The target is bacterial 7,8-dihydroneopterin aldolase, an enzyme of folate biosynthesis. Its sequence is: MTQTDISKLDRIVIRDLLVRGVVGVNAEERLNRQDILINVTLWVDLRPASASDDIADTANYRTITKALIAHVEDAAPRLVERLALDLVRLCFEKEARVQAVELTVEKPGALRFARSVGVTLYRERKELLTW

The site is a mostly helical surface, and the binder is a nanobody (VHH) that starts as: DVQLQASGGGSVQAGGSLRLSCVASQNISSMFSVGWYRQVPGSQRERVALITSVRINYAGSVEGRFTISRDNAKNSIYLQMNNLKPEDSAVYYCRARNFDIYWGQGTQVTVSS

In silico complex, binder last:
């Protein structure tokens, strides 16, 4: 596959996935799990699945979601940037049909007067080995 | 349902080495993670080492001394433990995870000073 026009792909959304995990550099964060809020958009061609009504023809977002949960619960990275990149890589690894990912990781309540703080990454499969 | 059989524990003097093995009843290559945890009486199990598809994680207290590996063809997970210390004494459990978490029965490691 040479080049895919992302603007013509459909999107699967995983919204407000809330998982408890360890992320951060300070001592309290290293010892205590905190809420981590994840939002994902996957760019995928859904026309085959829409035509066939067959789960084998769509992106396996159930497996992606479970892999993201497991990683957040187990990995304990220091930086949200690293966590977000690992989660993006998992989206591509678990489903070859996914051509692009936008993924936001937030720490709700990490700052006193902010609802959350976090990062958003956008990555395309064609660049997977460079990033 | 995945069954895990851990072995290789024992008693050793401080500074010594042990190699733990864990054999799975099913293919582990598709697991989200495989690894080793340990527990002393009265405490919760703690992560020692974990392999995922994107990284290998070690507890800070064992980094540089322990090495996790796996052999997918043998459905096996290994933990090489070098330069052992008395505080490494614990029951060691192998763990595999996909949608569910599977635990082995544990193998005792005792390090005497």
């Amino acid at each position: 596959m040479t080049q895919t026009d992302i603007s013509k792909l459909d999107r699967i959304v995983i919204r407000d996935l809330l998982v408890r995990g360890v992320v951060g550099v300070n001592a309290e964060e290293r010892l205590n799990r905190q809420d981590i809020l994840i939002n994902v958009t996957l760019w995928v061609d859904l026309r085959p699945a829409s035509a066939s009504d067959d789960i084998a023809d769509t992106a396996n977002y159930r497996t992606i979601t479970k892999a993201l949960i497991a990683h957040v619960e187990d990995a304990a990275p220091r930086l949200v940037e690293r966590l977000a990149l690992d989660l993006v890589r998992l989206c591509f690894e678990k489903e070859a049909r996914v051509q692009a990912v936008e993924l936001t990781v937030e720490k709700p309540g990490a700052l006193r007067f902010a609802r959350s703080v976090g990062v958003t990454l956008y990555r395309e499969r064609k660049e997977l080995l460079t990033w | 349902d995945v069954q895990l059989q851990a072995s290789g524990g024992g008693s050793v003097q401080a500074g010594g080495s042990l190699r733990l093995s864990c054999v799975a009843s099913q293919n582990i290559s598709s697991m989200f993670s495989v690894g080793w945890y340990r527990q002393v009486p009265g405490s919760q199990r703690e992560r020692v080492a974990l392999i995922t598809s994107v990284r290998i994680n070690y507890a800070g207290s064992v980094e540089g001394r322990f090495t996790i590996s796996r052999d997918n063809a043998k459905n096996s997970i290994y933990l090489q433990m070098n330069n052992l210390k008395p505080e490494d004494s614990a029951v060691y459990y192998c763990r595999a995870r996909n949608f569910d978490i599977y635990w082995g029965q544990g193998t005792q490691v005792t390090v005497s000073s």

Residues are numbered sequentially along each chain, without an antibody numbering scheme. One helical stretch of the target runs from basic R62 and K66, past A67, A70 and H71, to acidic E73 and D74. Beyond a loop containing P77, another presents R82, D86, R89, L90, E93 and K94. All structures and binding effects here are computed rather than measured, and may be mistaken.

At the start, the binder's F32 in CDR1 rests on target K66, A67, A70 and K94. CDR2 reaches target D86 and L90, while CDR3 faces the acidic pair. Each candidate is made from, and compared with, the best design so far, called the template.

The first candidate changes S to R at position 33 and R to E at position 97. The predicted effect is strongly negative. In the template, binder S33 grazes target D74, and binder R97 forms salt bridges with target E73 and D74. The candidate has no reliable bound structure. A glutamate facing two carboxylates would probably be repelled, though the bulky new arginine may also contribute.

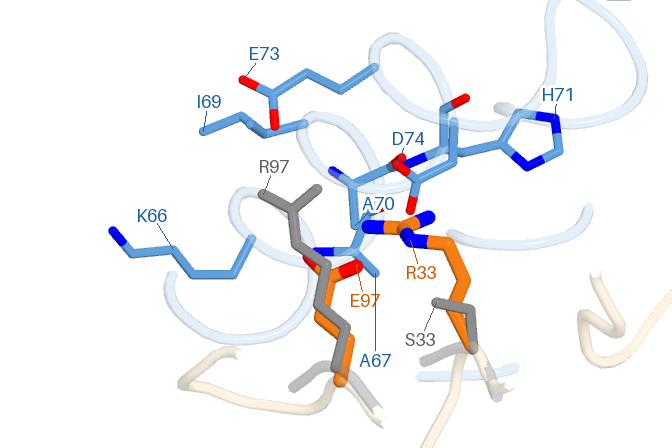
S to R at position 33 and R to E at position 97, laid onto the template's pose near target A70, E73 and D74, with old side chains gray, new ones orange and target residues blue. Here and below, any dashes link polar atoms that lie close in one sampled model; only those that persist from model to model count as bonds in the text.

With S to T at position 33 alone, predicted affinity increases. Threonine packs against target A70 and D74 and hydrogen-bonds to D74. Its extra methyl group plausibly fills a small gap and orients the hydroxyl. Elsewhere, binder L50 and N57 gain contacts with target A75, and binder T52 with target H71, while framework R47 loses its hydrogen bonds to the target backbone. This candidate becomes the template.

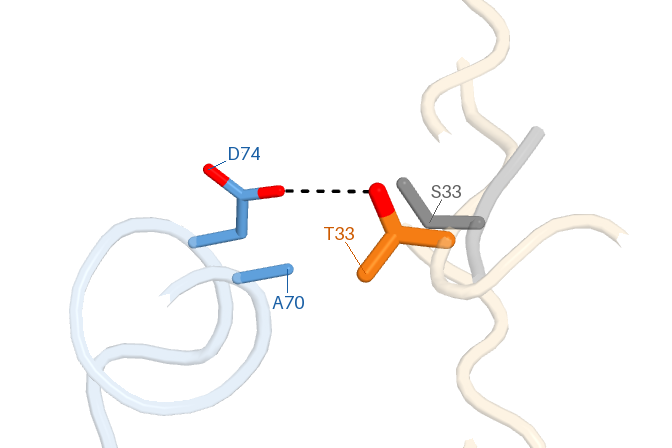
S to T at position 33, beside target A70 and D74.

Combining R to Q at position 55 with R to N at position 95 is predicted to destabilize the complex severely. Binder R55 forms a salt bridge with target D86, and binder R95 with target D74. Neutral amides cannot supply either charge pair, and the nanobody can no longer be placed with confidence. This candidate alone cannot tell which loss matters more.

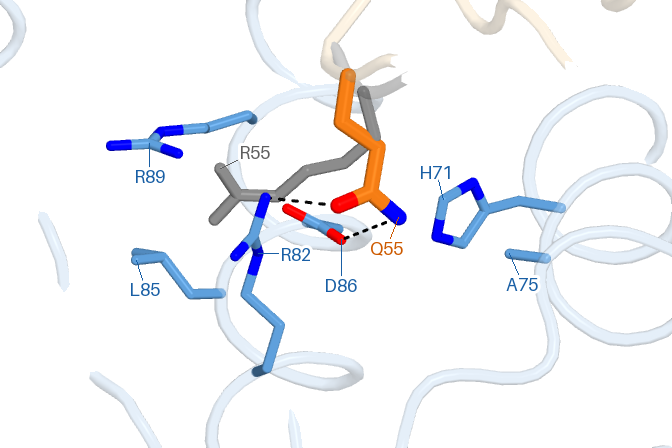
R to Q at position 55, among target H71, R82, D86 and R89.

Changing F to W at position 99 leaves predicted affinity about the same. This CDR3 phenylalanine lies against target K66, and the larger indole also reaches target R62. The added contact brings no evident benefit, so the template keeps F99.

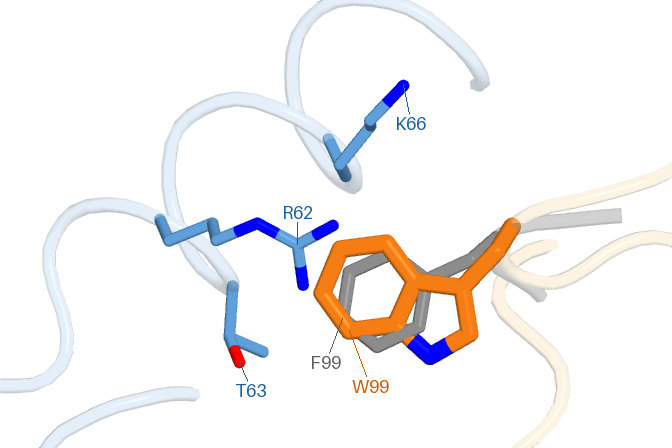
F to W at position 99, with target R62, T63 and K66.

The substitution T to E at position 33 is predicted to diminish binding greatly. Threonine fits closely against target A70 and D74, whereas glutamate yields no dependable arrangement of the two proteins. The likely reason is that it puts a longer, negatively charged side chain beside the target's aspartate, in place of a hydrogen-bond donor.

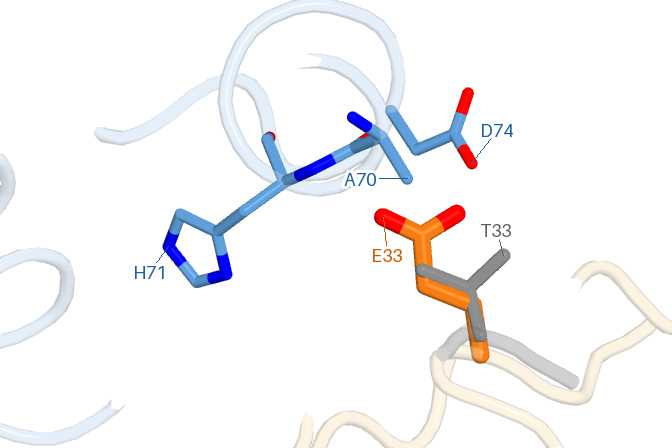
T to E at position 33, laid onto the template's pose by target A70, H71 and D74.

A candidate with F to R at position 32 is far inferior by the score. The phenyl ring lies across target T63, K66, A67, A70 and K94, but with arginine the binding mode is uncertain. A positive charge is probably unwelcome between the two target lysines.

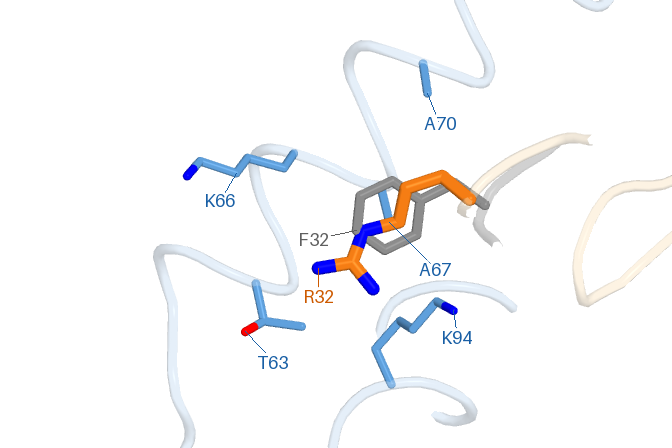
F to R at position 32, near target K66, A67, A70 and K94.

The next candidate pairs F to D at position 32 with N to F at position 57, and the predicted effect is positive. Binder D32 forms salt bridges with target K66 and K94 while still touching A67 and A70. In CDR2, position 57 trades a hydrogen bond to the backbone of target A75 for ring packing against H71, A75 and P77. Binder R47 also regains its backbone hydrogen bonds, and binder T52 gains one to target H71, although binder S53 loses its bond to target E93. Both charge pairing and nonpolar burial could help, and their shares cannot be separated. Both substitutions enter the template.

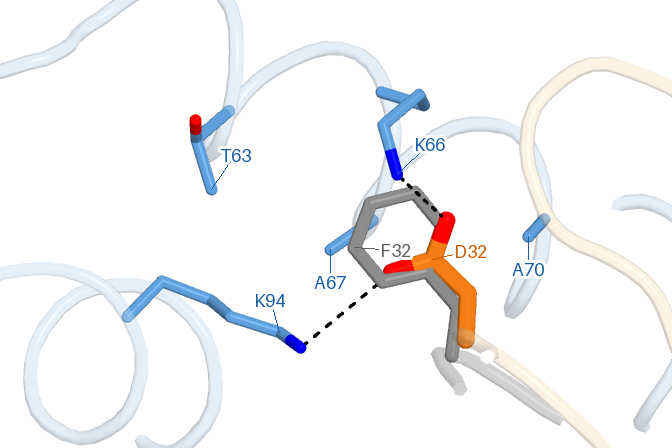
F to D at position 32, with target K66, A67, A70 and K94.

When F to Y at position 57 accompanies R to K at position 95, predicted affinity decreases. Tyrosine preserves the ring packing and adds hydrogen bonds to target H71 and D86, and lysine maintains the salt bridge to target D74. However, binder T52 and S53 lose their hydrogen bonds to target H71 and K94, respectively. The new bonds may come at the expense of existing ones, or lysine may be a poorer partner for the aspartate. Neither substitution is kept.

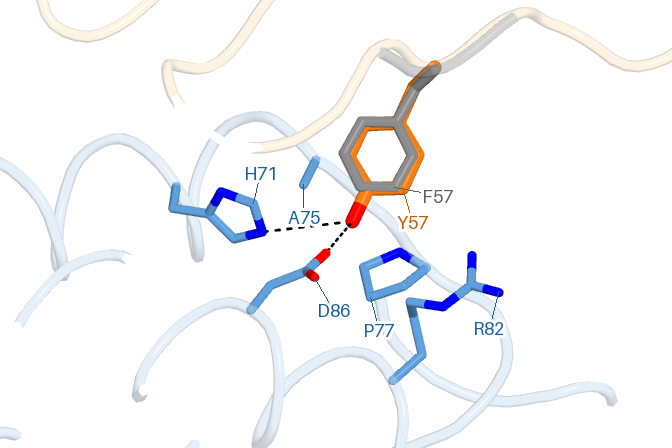
F to Y at position 57, among target H71, A75, P77 and D86.

Together, T to I at position 33 and F to L at position 99 are predicted to destabilize the complex. Isoleucine still covers target A70 and D74 but has no hydroxyl for the hydrogen bond. Leucine retains contact with target K66 and adds I69. Meanwhile, binder D32 loses its salt bridge to target K66, and binder T52 its hydrogen bond to target H71. The lost polar contacts may explain the decline, but neither substitution is isolated.

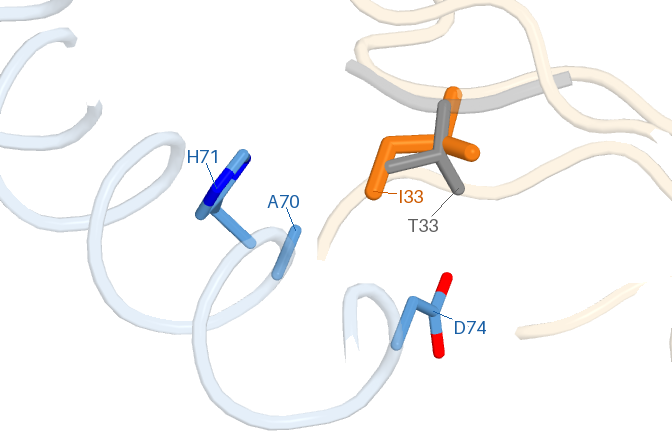
T to I at position 33, beside target A70, H71 and D74.

For R to K at position 97, the predicted effect is negative. Lysine retains the salt bridges to target E73 and D74 but lacks arginine's packing against those residues and A70. Charge thus seems to be only part of this position's role: the broad, flat guanidinium group can cover surface that a small ammonium group cannot.

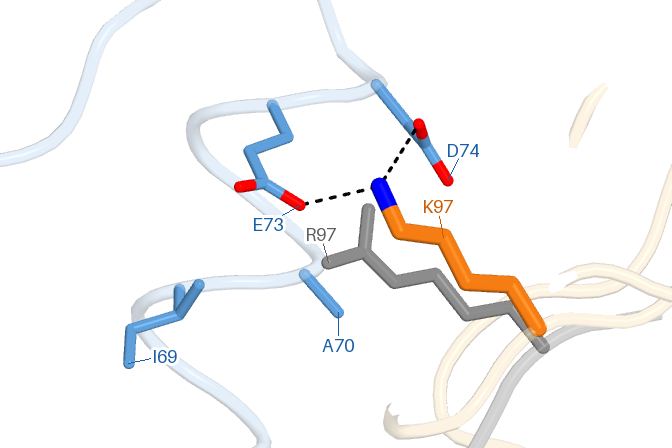
R to K at position 97, facing target A70, E73 and D74.

On its own, R to Q at position 55 has an essentially neutral predicted effect. Arginine pairs with target D86 but also lies near the like charge of target R82, while glutamine only brushes the two. Losing an attraction and a repulsion together may roughly cancel, and the template keeps R55. The result points to R to N at position 95 as the costlier half of the earlier pair, although the template has since changed.

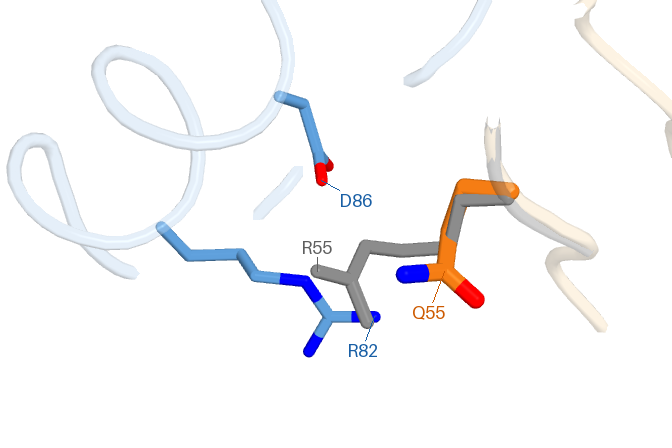
R to Q at position 55, next to target R82 and D86.

With D to Y at position 32 and V to H at position 54, predicted affinity decreases sharply, and no trustworthy complex emerges. Tyrosine cannot reproduce the aspartate's salt bridges to target K66 and K94. Binder V54 nestles against target D86, R89 and L90, where a larger, more polar histidine may fit poorly. Either change could be responsible.

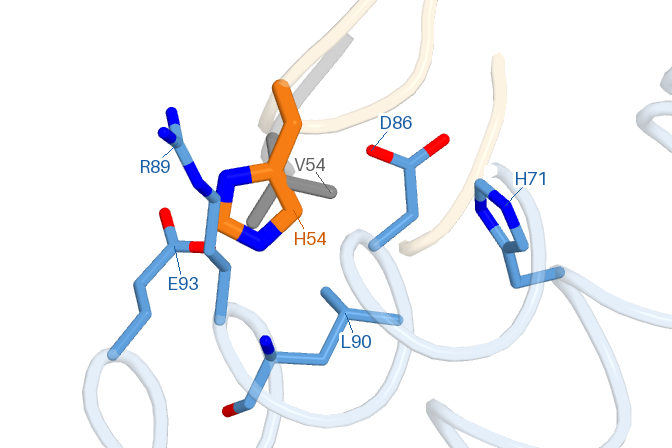
V to H at position 54, near target D86, R89 and L90.

Another candidate joins D to Y at position 32 with R to F at position 97, and is predicted to diminish binding drastically. The template's residues pair with the target's lysines at one end of the site and with its E73 and D74 at the other. The candidate's placement is unresolved, plausibly because uncharged rings remove both sets of salt bridges at once.

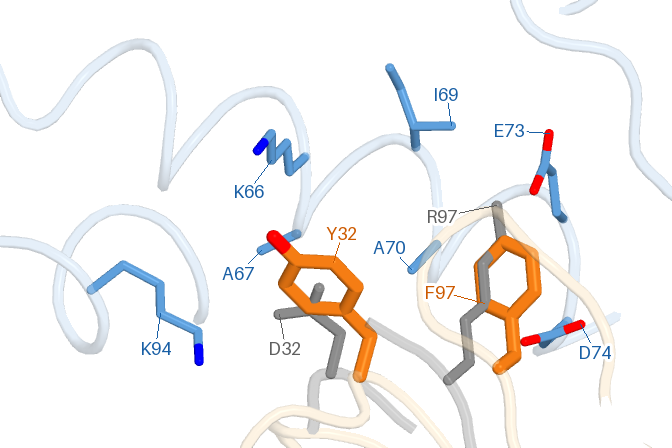
D to Y at position 32 and R to F at position 97, with target K66, E73, D74 and K94.

The combination of R to S at position 55 and F to W at position 99 is predicted to boost binding. Serine gives up the salt bridge but hydrogen-bonds to both target R82 and D86, without bringing a positive charge near the former. Binder F57 now reaches target R82 as well. Tryptophan leans on target K66, as phenylalanine does. Its earlier neutral result hints that serine matters more, but no candidate tests serine alone. Both substitutions pass into the template.

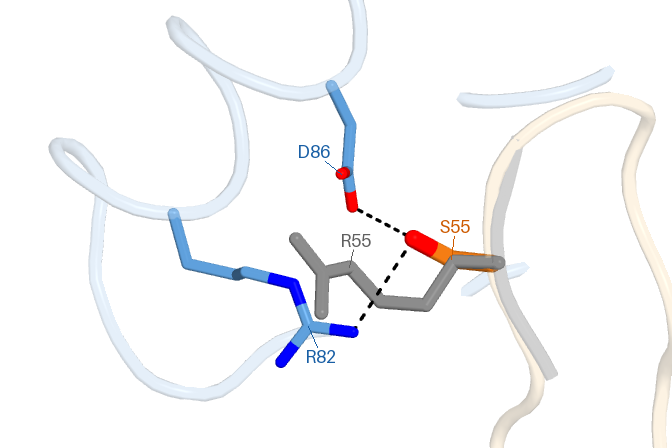
R to S at position 55, beside target R82 and D86.

Changing T to K at position 52 has a strongly negative predicted effect. This CDR2 threonine both touches and hydrogen-bonds to target H71. With lysine there is no credible docked structure, perhaps because a long, charged side chain cannot be accommodated where a short one already meets the helix.

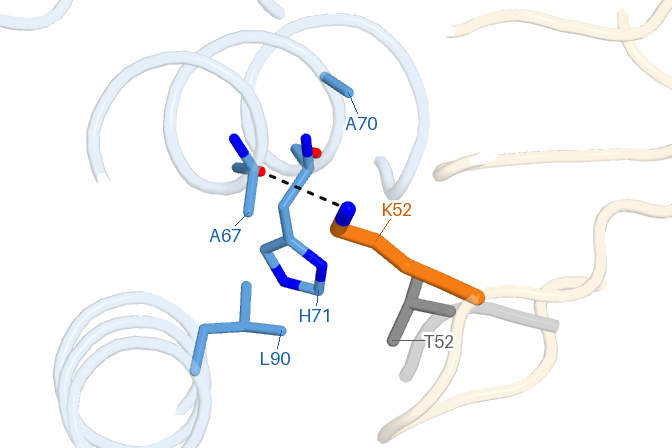
T to K at position 52, among target A67, A70, H71 and L90.

A candidate carrying L to Y at position 50 and S to R at position 55 is markedly inferior by the score. Tyrosine keeps leucine's packing against target D74 and A75 and adds a hydrogen bond to the backbone of A76. Arginine restores both the salt bridge to target D86 and the like charge near target R82. Binder T52 and S53 lose their hydrogen bonds, and binder F57 leaves target P77. The two larger side chains may together disturb the seating of CDR2.

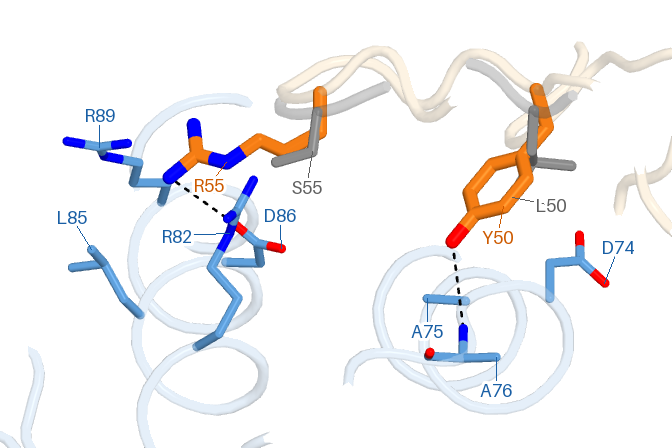
L to Y at position 50 and S to R at position 55, with target D74, A75, A76, R82 and D86.

Introducing D to G at position 32 and R to I at position 97 is predicted to destabilize the complex greatly. Glycine has no side chain to offer target K66 and K94, and isoleucine has no charge for target E73 and D74. The modelled complex is too uncertain to show new contacts, but the missing salt bridges are a reasonable explanation.

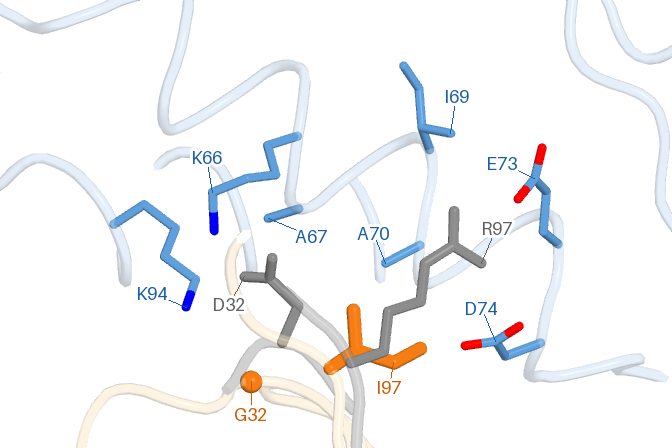
D to G at position 32 and R to I at position 97, laid onto the template's pose near target K66, E73, D74 and K94.

With R to K at position 95 and R to G at position 97, predicted affinity decreases steeply. Both template arginines engage target D74, and binder R97 also contacts target A70 and E73. No well-defined binding mode remains. Since even lysine falls short at position 97, removing that side chain is probably costly, though position 95 may add to the loss.

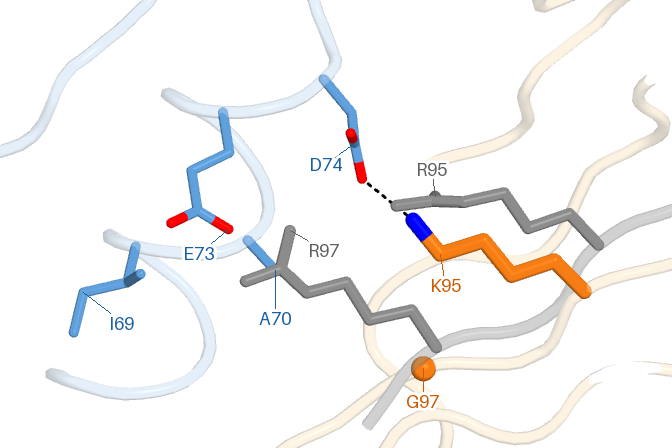
R to K at position 95 and R to G at position 97, facing target A70, E73 and D74.

The best design overall carries F to D at position 32, S to T at position 33, R to S at position 55, N to F at position 57 and F to W at position 99. It is far superior to the start by the score, and its interface is predicted with confidence. Its sequence is: DVQLQASGGGSVQAGGSLRLSCVASQNISSMDTVGWYRQVPGSQRERVALITSVSIFYAGSVEGRFTISRDNAKNSIYLQMNNLKPEDSAVYYCRARNWDIYWGQGTQVTVSS

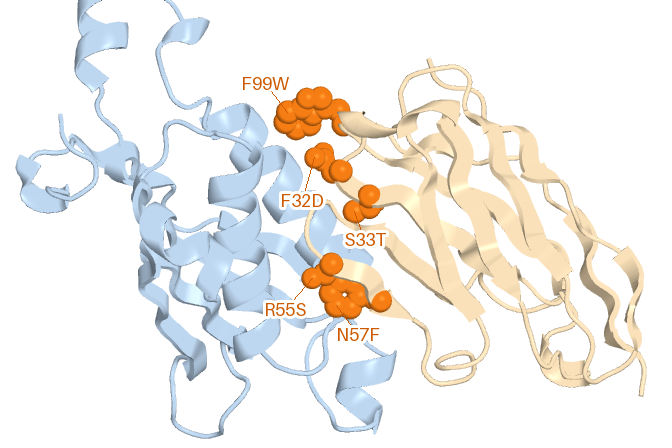
The whole final complex, with the target pale blue, the binder pale orange and the side chains that differ from the start as orange spheres.

The predictions favor a binder whose charges complement the two ends of the site. Aspartate at position 32 meets target K66 and K94, while arginines at positions 95 and 97 meet the acidic patch of target E73 and D74. The evidence is most direct at position 97, where arginine is preferred even to lysine. Between the ends, the predictions favor short hydroxyl-bearing side chains: threonine at position 33 for target A70 and D74, and threonine at position 52 for target H71.

In the rest of CDR2, the favored design places serine at position 55 by target R82 and D86, and phenylalanine at position 57 over target H71, A75 and P77, although each arrives with a second substitution. It retains the binder's aliphatic L50 and V54, along with hydrogen bonds from its S53 and framework R47. Position 99 accepts either phenylalanine or tryptophan against target K66.

The predictions argue against a positive charge at position 32, long charged side chains at positions 33 and 52, and the loss of either CDR3 arginine. They also give little reason to add a contact when doing so disturbs those already in place.